The starting design is a nanobody against the bacterial cold shock-like protein CspA, with its CDR2 and CDR3 loops lying across an aromatic face of the target. All structures and binding outcomes here are computed, not measured.

Target sequence: MATGTVKWFNDVKGFGFITPDDGSDDLFAHFSEIQAKGFKSLQENQRVSFDVKRGPKGKQAANIQPL

Starting design: QLQLVESGGGLVQAGGSMRLSCAASGTISADYYGWHRQAPGKQRELVARIAGGNTNYDDSVKGRFTISRDNTKNTVYLQMNSLKVEDTAVYYCAAFTYRLGPSYVEDEDYWGQGTQVTVSS

In silico complex, binder last:
Amino acid sequence: MATGTVKWFNDVKGFGFITPDDGSDDLFAHFSEIQAKGFKSLQENQRVSFDVKRGPKGKQAANIQPL
Amino acid sequence: QLQLVESGGGLVQAGGSMRLSCAASGTISADYYGWHRQAPGKQRELVARIAGGNTNYDDSVKGRFTISRDNTKNTVYLQMNSLKVEDTAVYYCAAFTYRLGPSYVEDEDYWGQGTQVTVSS
């Protein structure tokens, strides 16, 4: 489990990037990995926890939870 | 490379139900599909989306609309129940594809031509 800050998120297309706290490269975030009960979206500068996985299209955040 | 054709729209009385279909064809497939709508004089808005079995709804339609996908037919559906006059719009099917780079994304949008839904009181 890692933590980071949402860099940007496009609500319409349902994806964006997270900047990890540990200084590693920005990580792709898709709405399907967001753990929220309402509309699955993220806001710029939002704090999140996540896992790192290799999905079908490459490396991305998984199990994204608001902090 | 991906073509989307909507069908199922028409005229319906308020309180009624309607199902829209979006047939996808082409040389590629997408994992993300969404329904958007645009009423006269308004901006196009997201209604519902589905990717990898995960669904997401705008608050205005939650509990009334259901998006689903039949992977064997490459078809996405929008079941609309308890329709309101405010739901009157042209409904568009969209598919978004993307390729991931190390810290960037390249994406493409595919849109259908739309189907009119008119809800009368």

Residues are numbered sequentially along each chain, not by an antibody scheme. In CDR2, binder R49 and N56 rest against target F31 and F39. In CDR3, binder Y98, L100 and V105 gather around target F28, while binder D107 and D109 form salt bridges with target K13. Each round is compared with the reference, the best design so far.

Round 1. What does N56S+F96V do?

Result: By the model, the design is less likely to bind. N56 lay against target F31, F39 and K40, and F96 in CDR3 against target V12 and K13. Both swaps shorten a contacting side chain, but the variant cannot be placed reliably, and neither swap can be singled out.

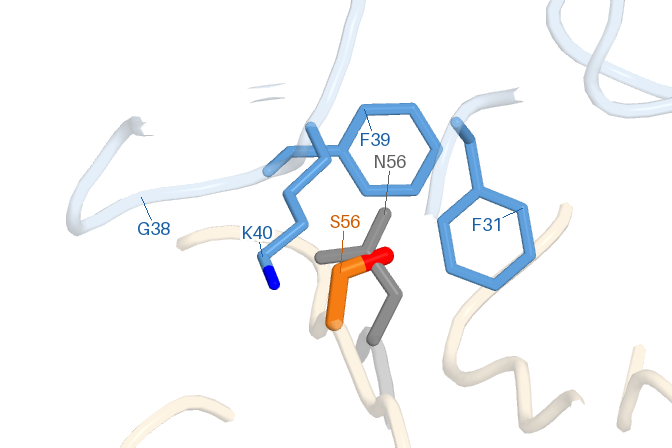
N56S beside target F31, G38, F39 and K40, with the old side chain gray, the new one orange and target residues blue. In every panel, a dashed line is a polar contact in that particular model; the discussion ignores those that don't recur across predictions.

Round 2. How does F96T+Y104S fare in CDR3?

Result: Modelled binding is about as likely as before, so the reference stays. T96 gives up steady contact with target V12 and K13, and position 104 still only grazes target F17. New contacts elsewhere, including binder Y32 against target F15, may compensate.

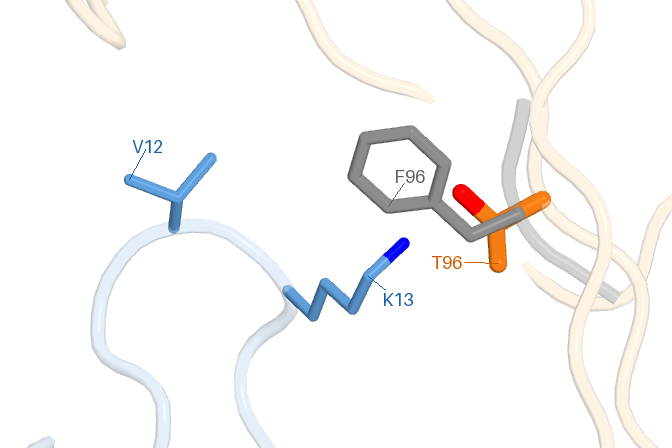
F96T beside target V12 and K13.

Round 3. What about Y98L in CDR3?

Result: The model makes binding less likely and finds no dependable pose. Y98 nestled against target F28, H30 and K57, with its backbone hydrogen-bonded to that lysine. Leucine probably cannot replace a broad ring among these aromatic neighbours.

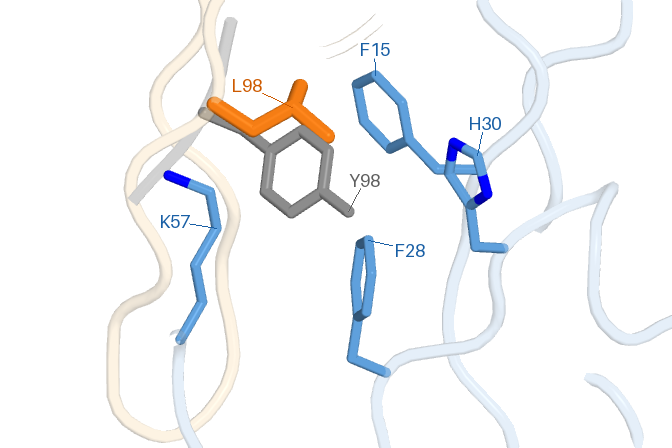
Y98L with target F15, F28, H30 and K57.

Round 4. What follows from D109Y in CDR3?

Result: This variant is less likely to bind, by the model. Tyrosine removes the negative charge that paired with target K13, a plausible cause, though the new pose is uncertain.

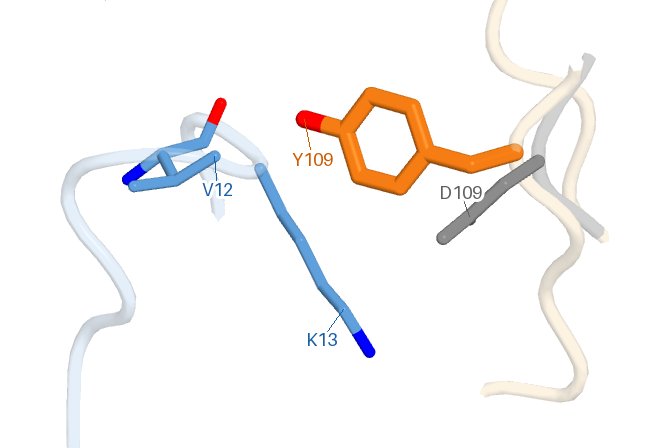
D109Y near target V12 and K13.

Round 5. What does F96N do alone?

Result: Binding is predicted to be less likely, with no reliable placement. A small polar amide replaces the ring that met target V12 and K13. Losing the ring may not be the whole reason, since threonine was tolerated alongside Y104S.

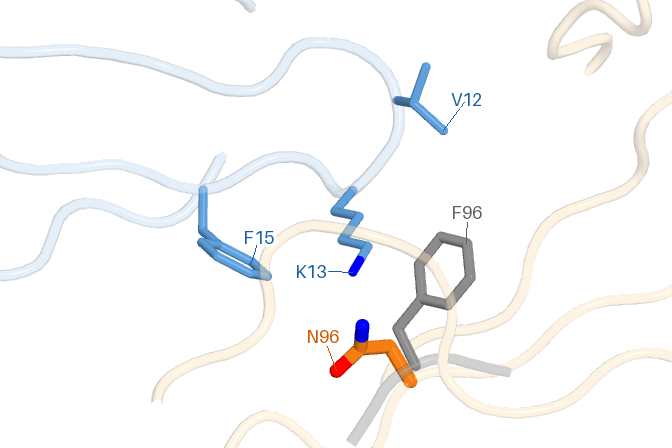
F96N laid onto the earlier pose, with target V12, K13 and F15.

Round 6. How does S103V+Y104M compare?

Result: By the model, it is less likely to bind. Both CDR3 residues only brushed target F17, and S103 also skimmed target D25 and D26. Such faint contacts do not explain the loss, and the variant's pose is unresolved.

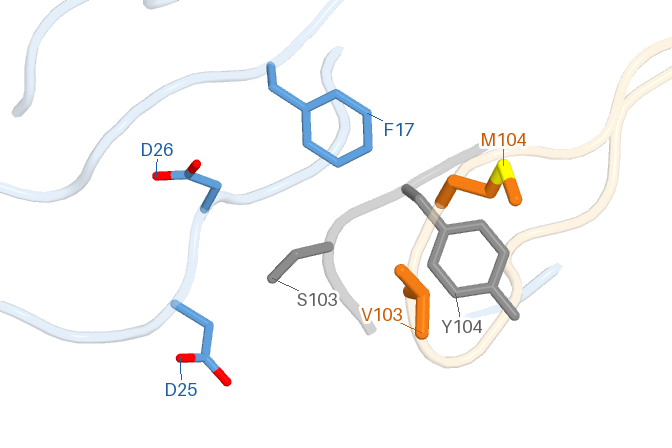
S103V+Y104M laid onto the earlier pose, with target F17, D25 and D26.

Round 7. What happens with N56D+L100I?

Result: The design is more likely to bind, by the model, and becomes the reference. D56 keeps asparagine's contacts, including a hydrogen bond to the backbone of target K40, and its negative charge may suit that lysine. I100 still meets target F28 and K57. Elsewhere, binder S103 gains hydrogen bonds to target W8 and D26, while some aromatic packing is lost. Either swap could be responsible.

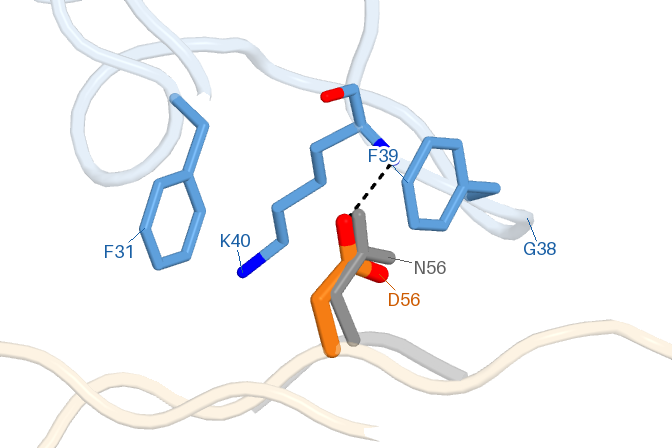
N56D with target F31, G38, F39 and K40.

Round 8. What comes of S103G+Y104W?

Result: The model rates binding more likely, and both swaps carry forward. S103's bonds to target W8 and D26 give way to a backbone-to-backbone hydrogen bond between G103 and target D26, perhaps allowed by glycine's flexibility. W104 only grazes target F17. Binder Y32 and Y98 regain packing on target F31 and H30 respectively, and the binder's T55 backbone now bonds to target K40. The credit belongs to the pair.

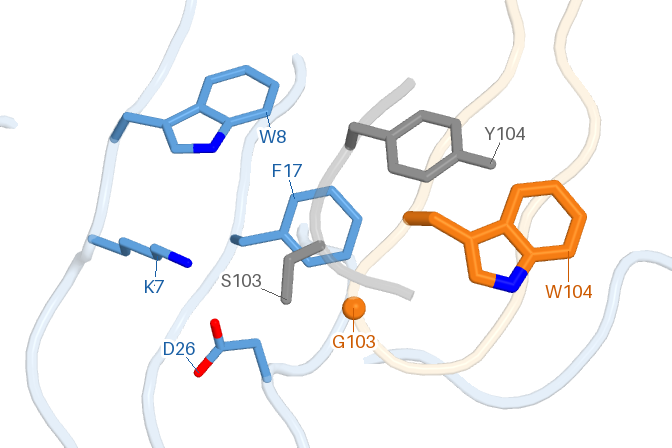
S103G+Y104W with target K7, W8, F17 and D26.

Round 9. What does E108K do in CDR3?

Result: The predicted chance of binding is essentially unchanged, and the swap is not kept. Neither side chain holds a lasting contact with the target, which probably explains why reversing the charge matters little.

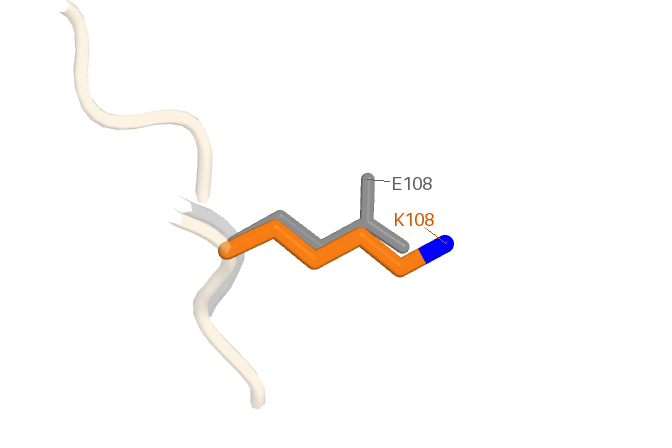
E108K, with no target residue close enough to draw.

Round 10. How does Y57D+G103N fare?

Result: It is less likely to bind, by the model. Position 57 in CDR2 hardly reaches target F39 either way. N103 leans on target D26 without glycine's backbone hydrogen bond, which may contribute to the loss.

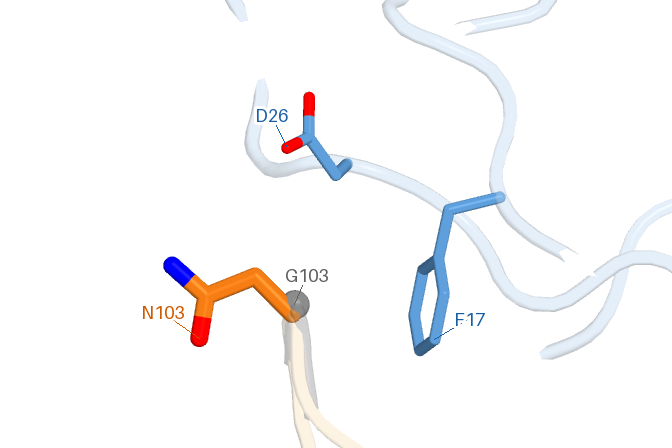
G103N beside target F17 and D26.

Round 11. What about F96Y?

Result: By the model, the design is far more likely to bind, and it becomes the reference. The swap adds only a hydroxyl. F96 lay against target K13, yet Y96 has no persistent target contact, so direct contacts do not explain the gain. The effect may be indirect: binder Y32 in CDR1 moves its hydrogen bond from the backbone of target V12 to that of K13, and gains packing against target H30.

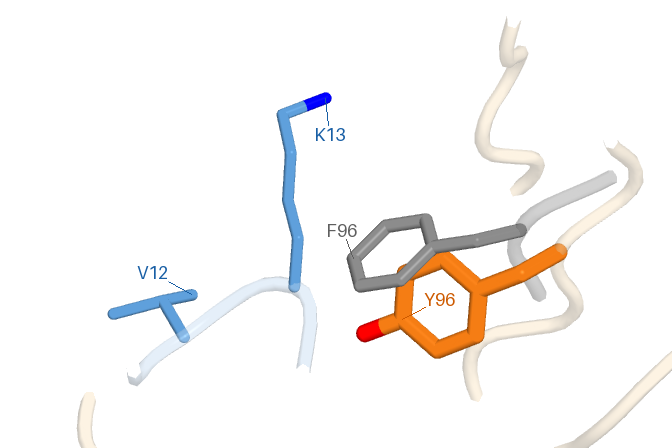
F96Y near target V12 and K13.

Round 12. What follows from R49M+Y98Q?

Result: Modelled binding becomes far less likely, with no trustworthy pose. R49 hydrogen-bonded to the backbones of target D11 and K40 while lying against target F31 and F39. Methionine's side chain cannot donate those bonds, and Q98 lacks the ring that met target F28 and H30. Both losses may count.

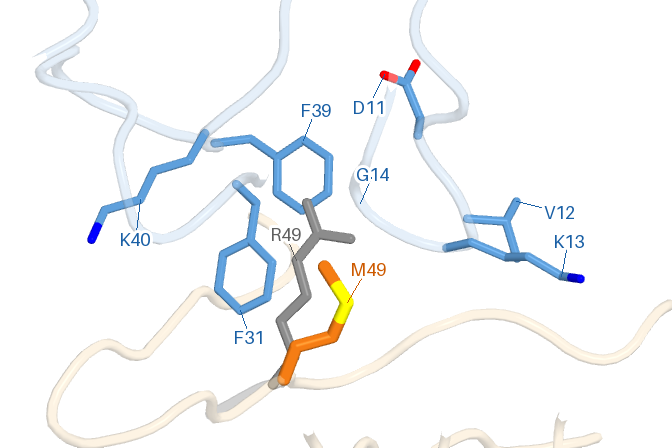
R49M among target D11, V12, F31, F39 and K40.

Round 13. How does Y57N+P102Q compare?

Result: The model finds it far less likely to bind. P102 in CDR3 sat against target D25, whereas glutamine merely skims target D25 and D26. Position 57 stays marginal to target F39. Proline's rigidity may support the loop, but these small contact changes do not explain so large a drop.

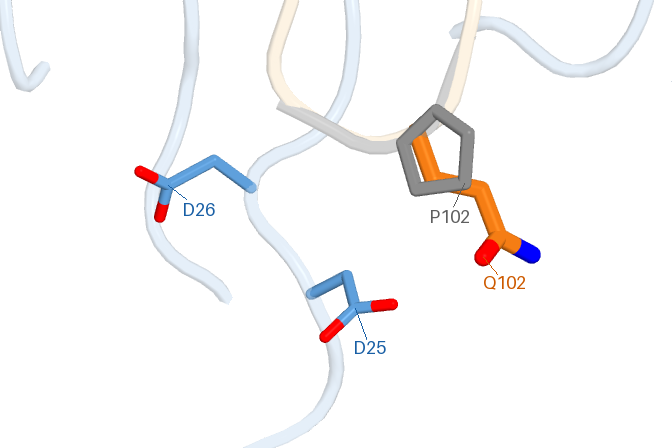
P102Q beside target D25 and D26.

Round 14. What happens with R49L+G103L?

Result: Binding is far less likely, by the model. L49 still meets target F31 but loses target F39 and arginine's hydrogen bonds. L103 touches target D26 without the backbone bond. Hydrophobic contact seems a poor substitute for these polar links.

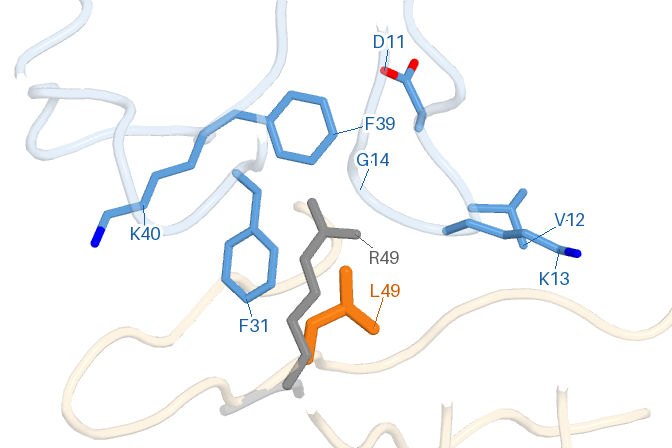
R49L among target D11, V12, F31, F39 and K40.

Round 15. What comes of Y32L+R49H?

Result: This pair is predicted to be far less likely to bind. L32 still meets target K13 and F31, but loses target H30 and the hydrogen bond to the K13 backbone. H49 keeps target F31 and bonds to the backbone of target V12, yet appears too short to bridge target D11 and K40.

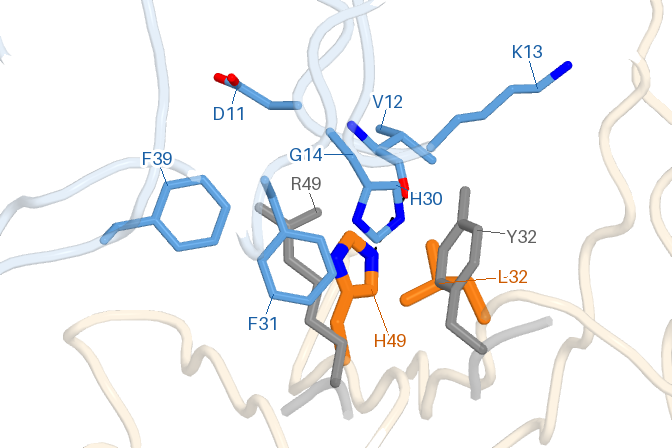
Y32L+R49H with target V12, K13, H30, F31 and F39.

Round 16. What does R49I+D56Q do?

Result: By the model, binding is far less likely. Of arginine's partners, I49 retains only target F31. Q56 preserves aspartate's contacts but not its charge. A restored salt bridge between binder D109 and target K13 does not make up the difference.

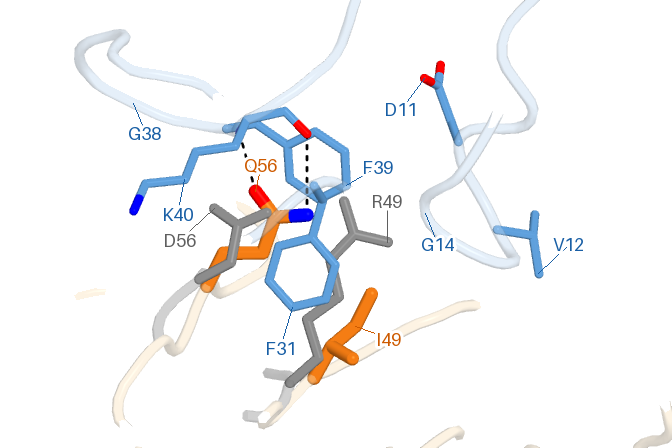
R49I+D56Q with target D11, F31, F39 and K40.

Round 17. How does N54F+D56M fare in CDR2?

Result: The variant is far less likely to bind, by the model. F54 still meets target S32, and M56 keeps the packing at its position but not the hydrogen bond to the backbone of target K40. Binder R49 and T55 also lose their bonds to that lysine, suggesting that the bulkier, nonpolar pair disturbs a shared network.

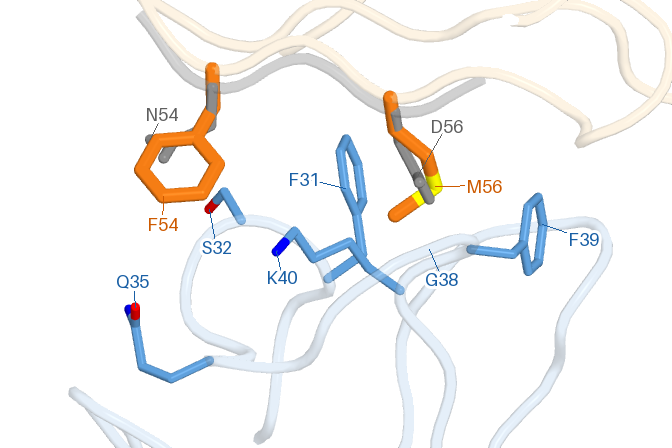
N54F+D56M with target F31, S32, F39 and K40.

Round 18. What about R49N+N54G?

Result: The model judges binding less likely. N49 keeps target F31 and bonds to the backbone of target V12, but lets go of target D11, F39 and K40, probably for lack of reach. G54 has no side chain to rest on target S32 and only brushes it.

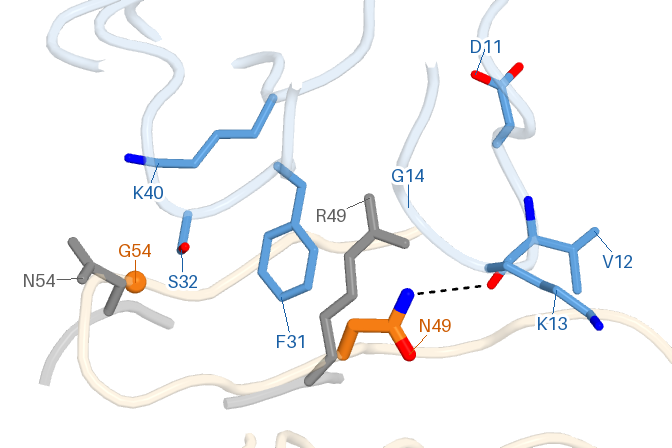
R49N+N54G with target D11, V12, F31, S32 and K40.

Round 19. What follows from Y32D+R49D?

Result: Predicted binding is far less likely, and no pose is dependable. Short acidic side chains replace the ring and the arginine that both lay against target F31 and bonded to the target's backbone. Burying carboxylates against this aromatic patch is probably costly.

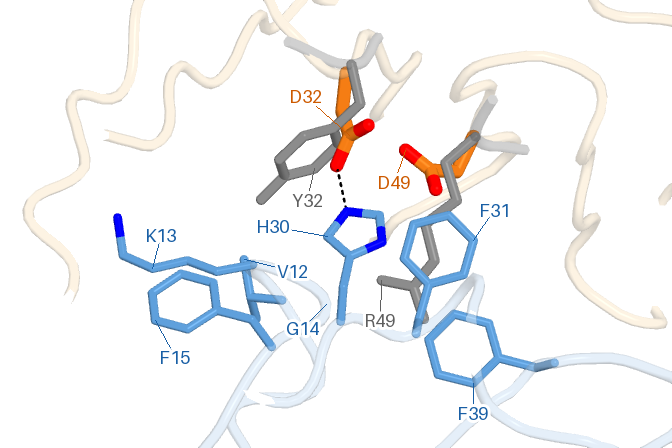
Y32D+R49D with target V12, K13, H30, F31 and F39.

The best design overall is the reference from round 11, carrying N56D+F96Y+L100I+S103G+Y104W. By the model, it is far more likely to bind than the start, and its interface is predicted with confidence.

Final design: QLQLVESGGGLVQAGGSMRLSCAASGTISADYYGWHRQAPGKQRELVARIAGGNTDYDDSVKGRFTISRDNTKNTVYLQMNSLKVEDTAVYYCAAYTYRIGPGWVEDEDYWGQGTQVTVSS

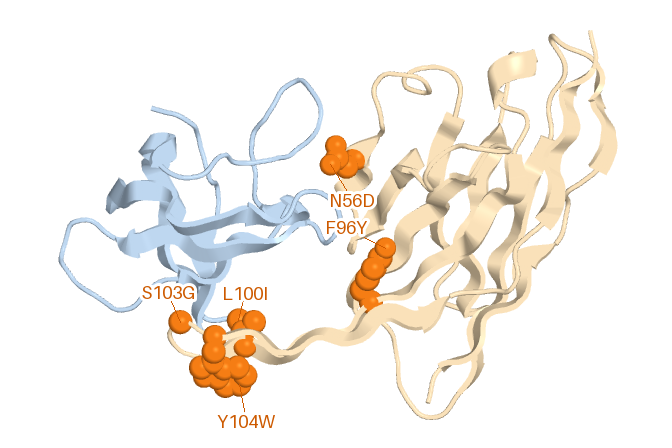
The final complex, with the target pale blue, the binder pale orange and side chains that differ from the start as orange spheres.

The predictions favor a binder that covers CspA's exposed rings while hydrogen-bonding to the backbone around them. At target F31, F39 and K40, that means a long arginine at binder position 49 and a short, polar side chain such as aspartate at 56. Every variant lacking R49 fares worse, though each carries a second swap. Tyrosines suit binder positions 32 and 98, against target H30 and its neighbours, while hydrophobic I100 and V105 cover target F28. At the rim, binder D31 and D107 pair with target K57 and K13.

The predictions also favor residues that may act through loop shape: tyrosine at binder position 96, the only gain traced to a single swap, and, less certainly, proline at 102 and glycine at 103. They argue against shrinking the ring at 98, against trading the hydrogen-bonding groups at 32, 49 or 56 for purely hydrophobic ones, and against assuming that a residue with little target contact is free to change.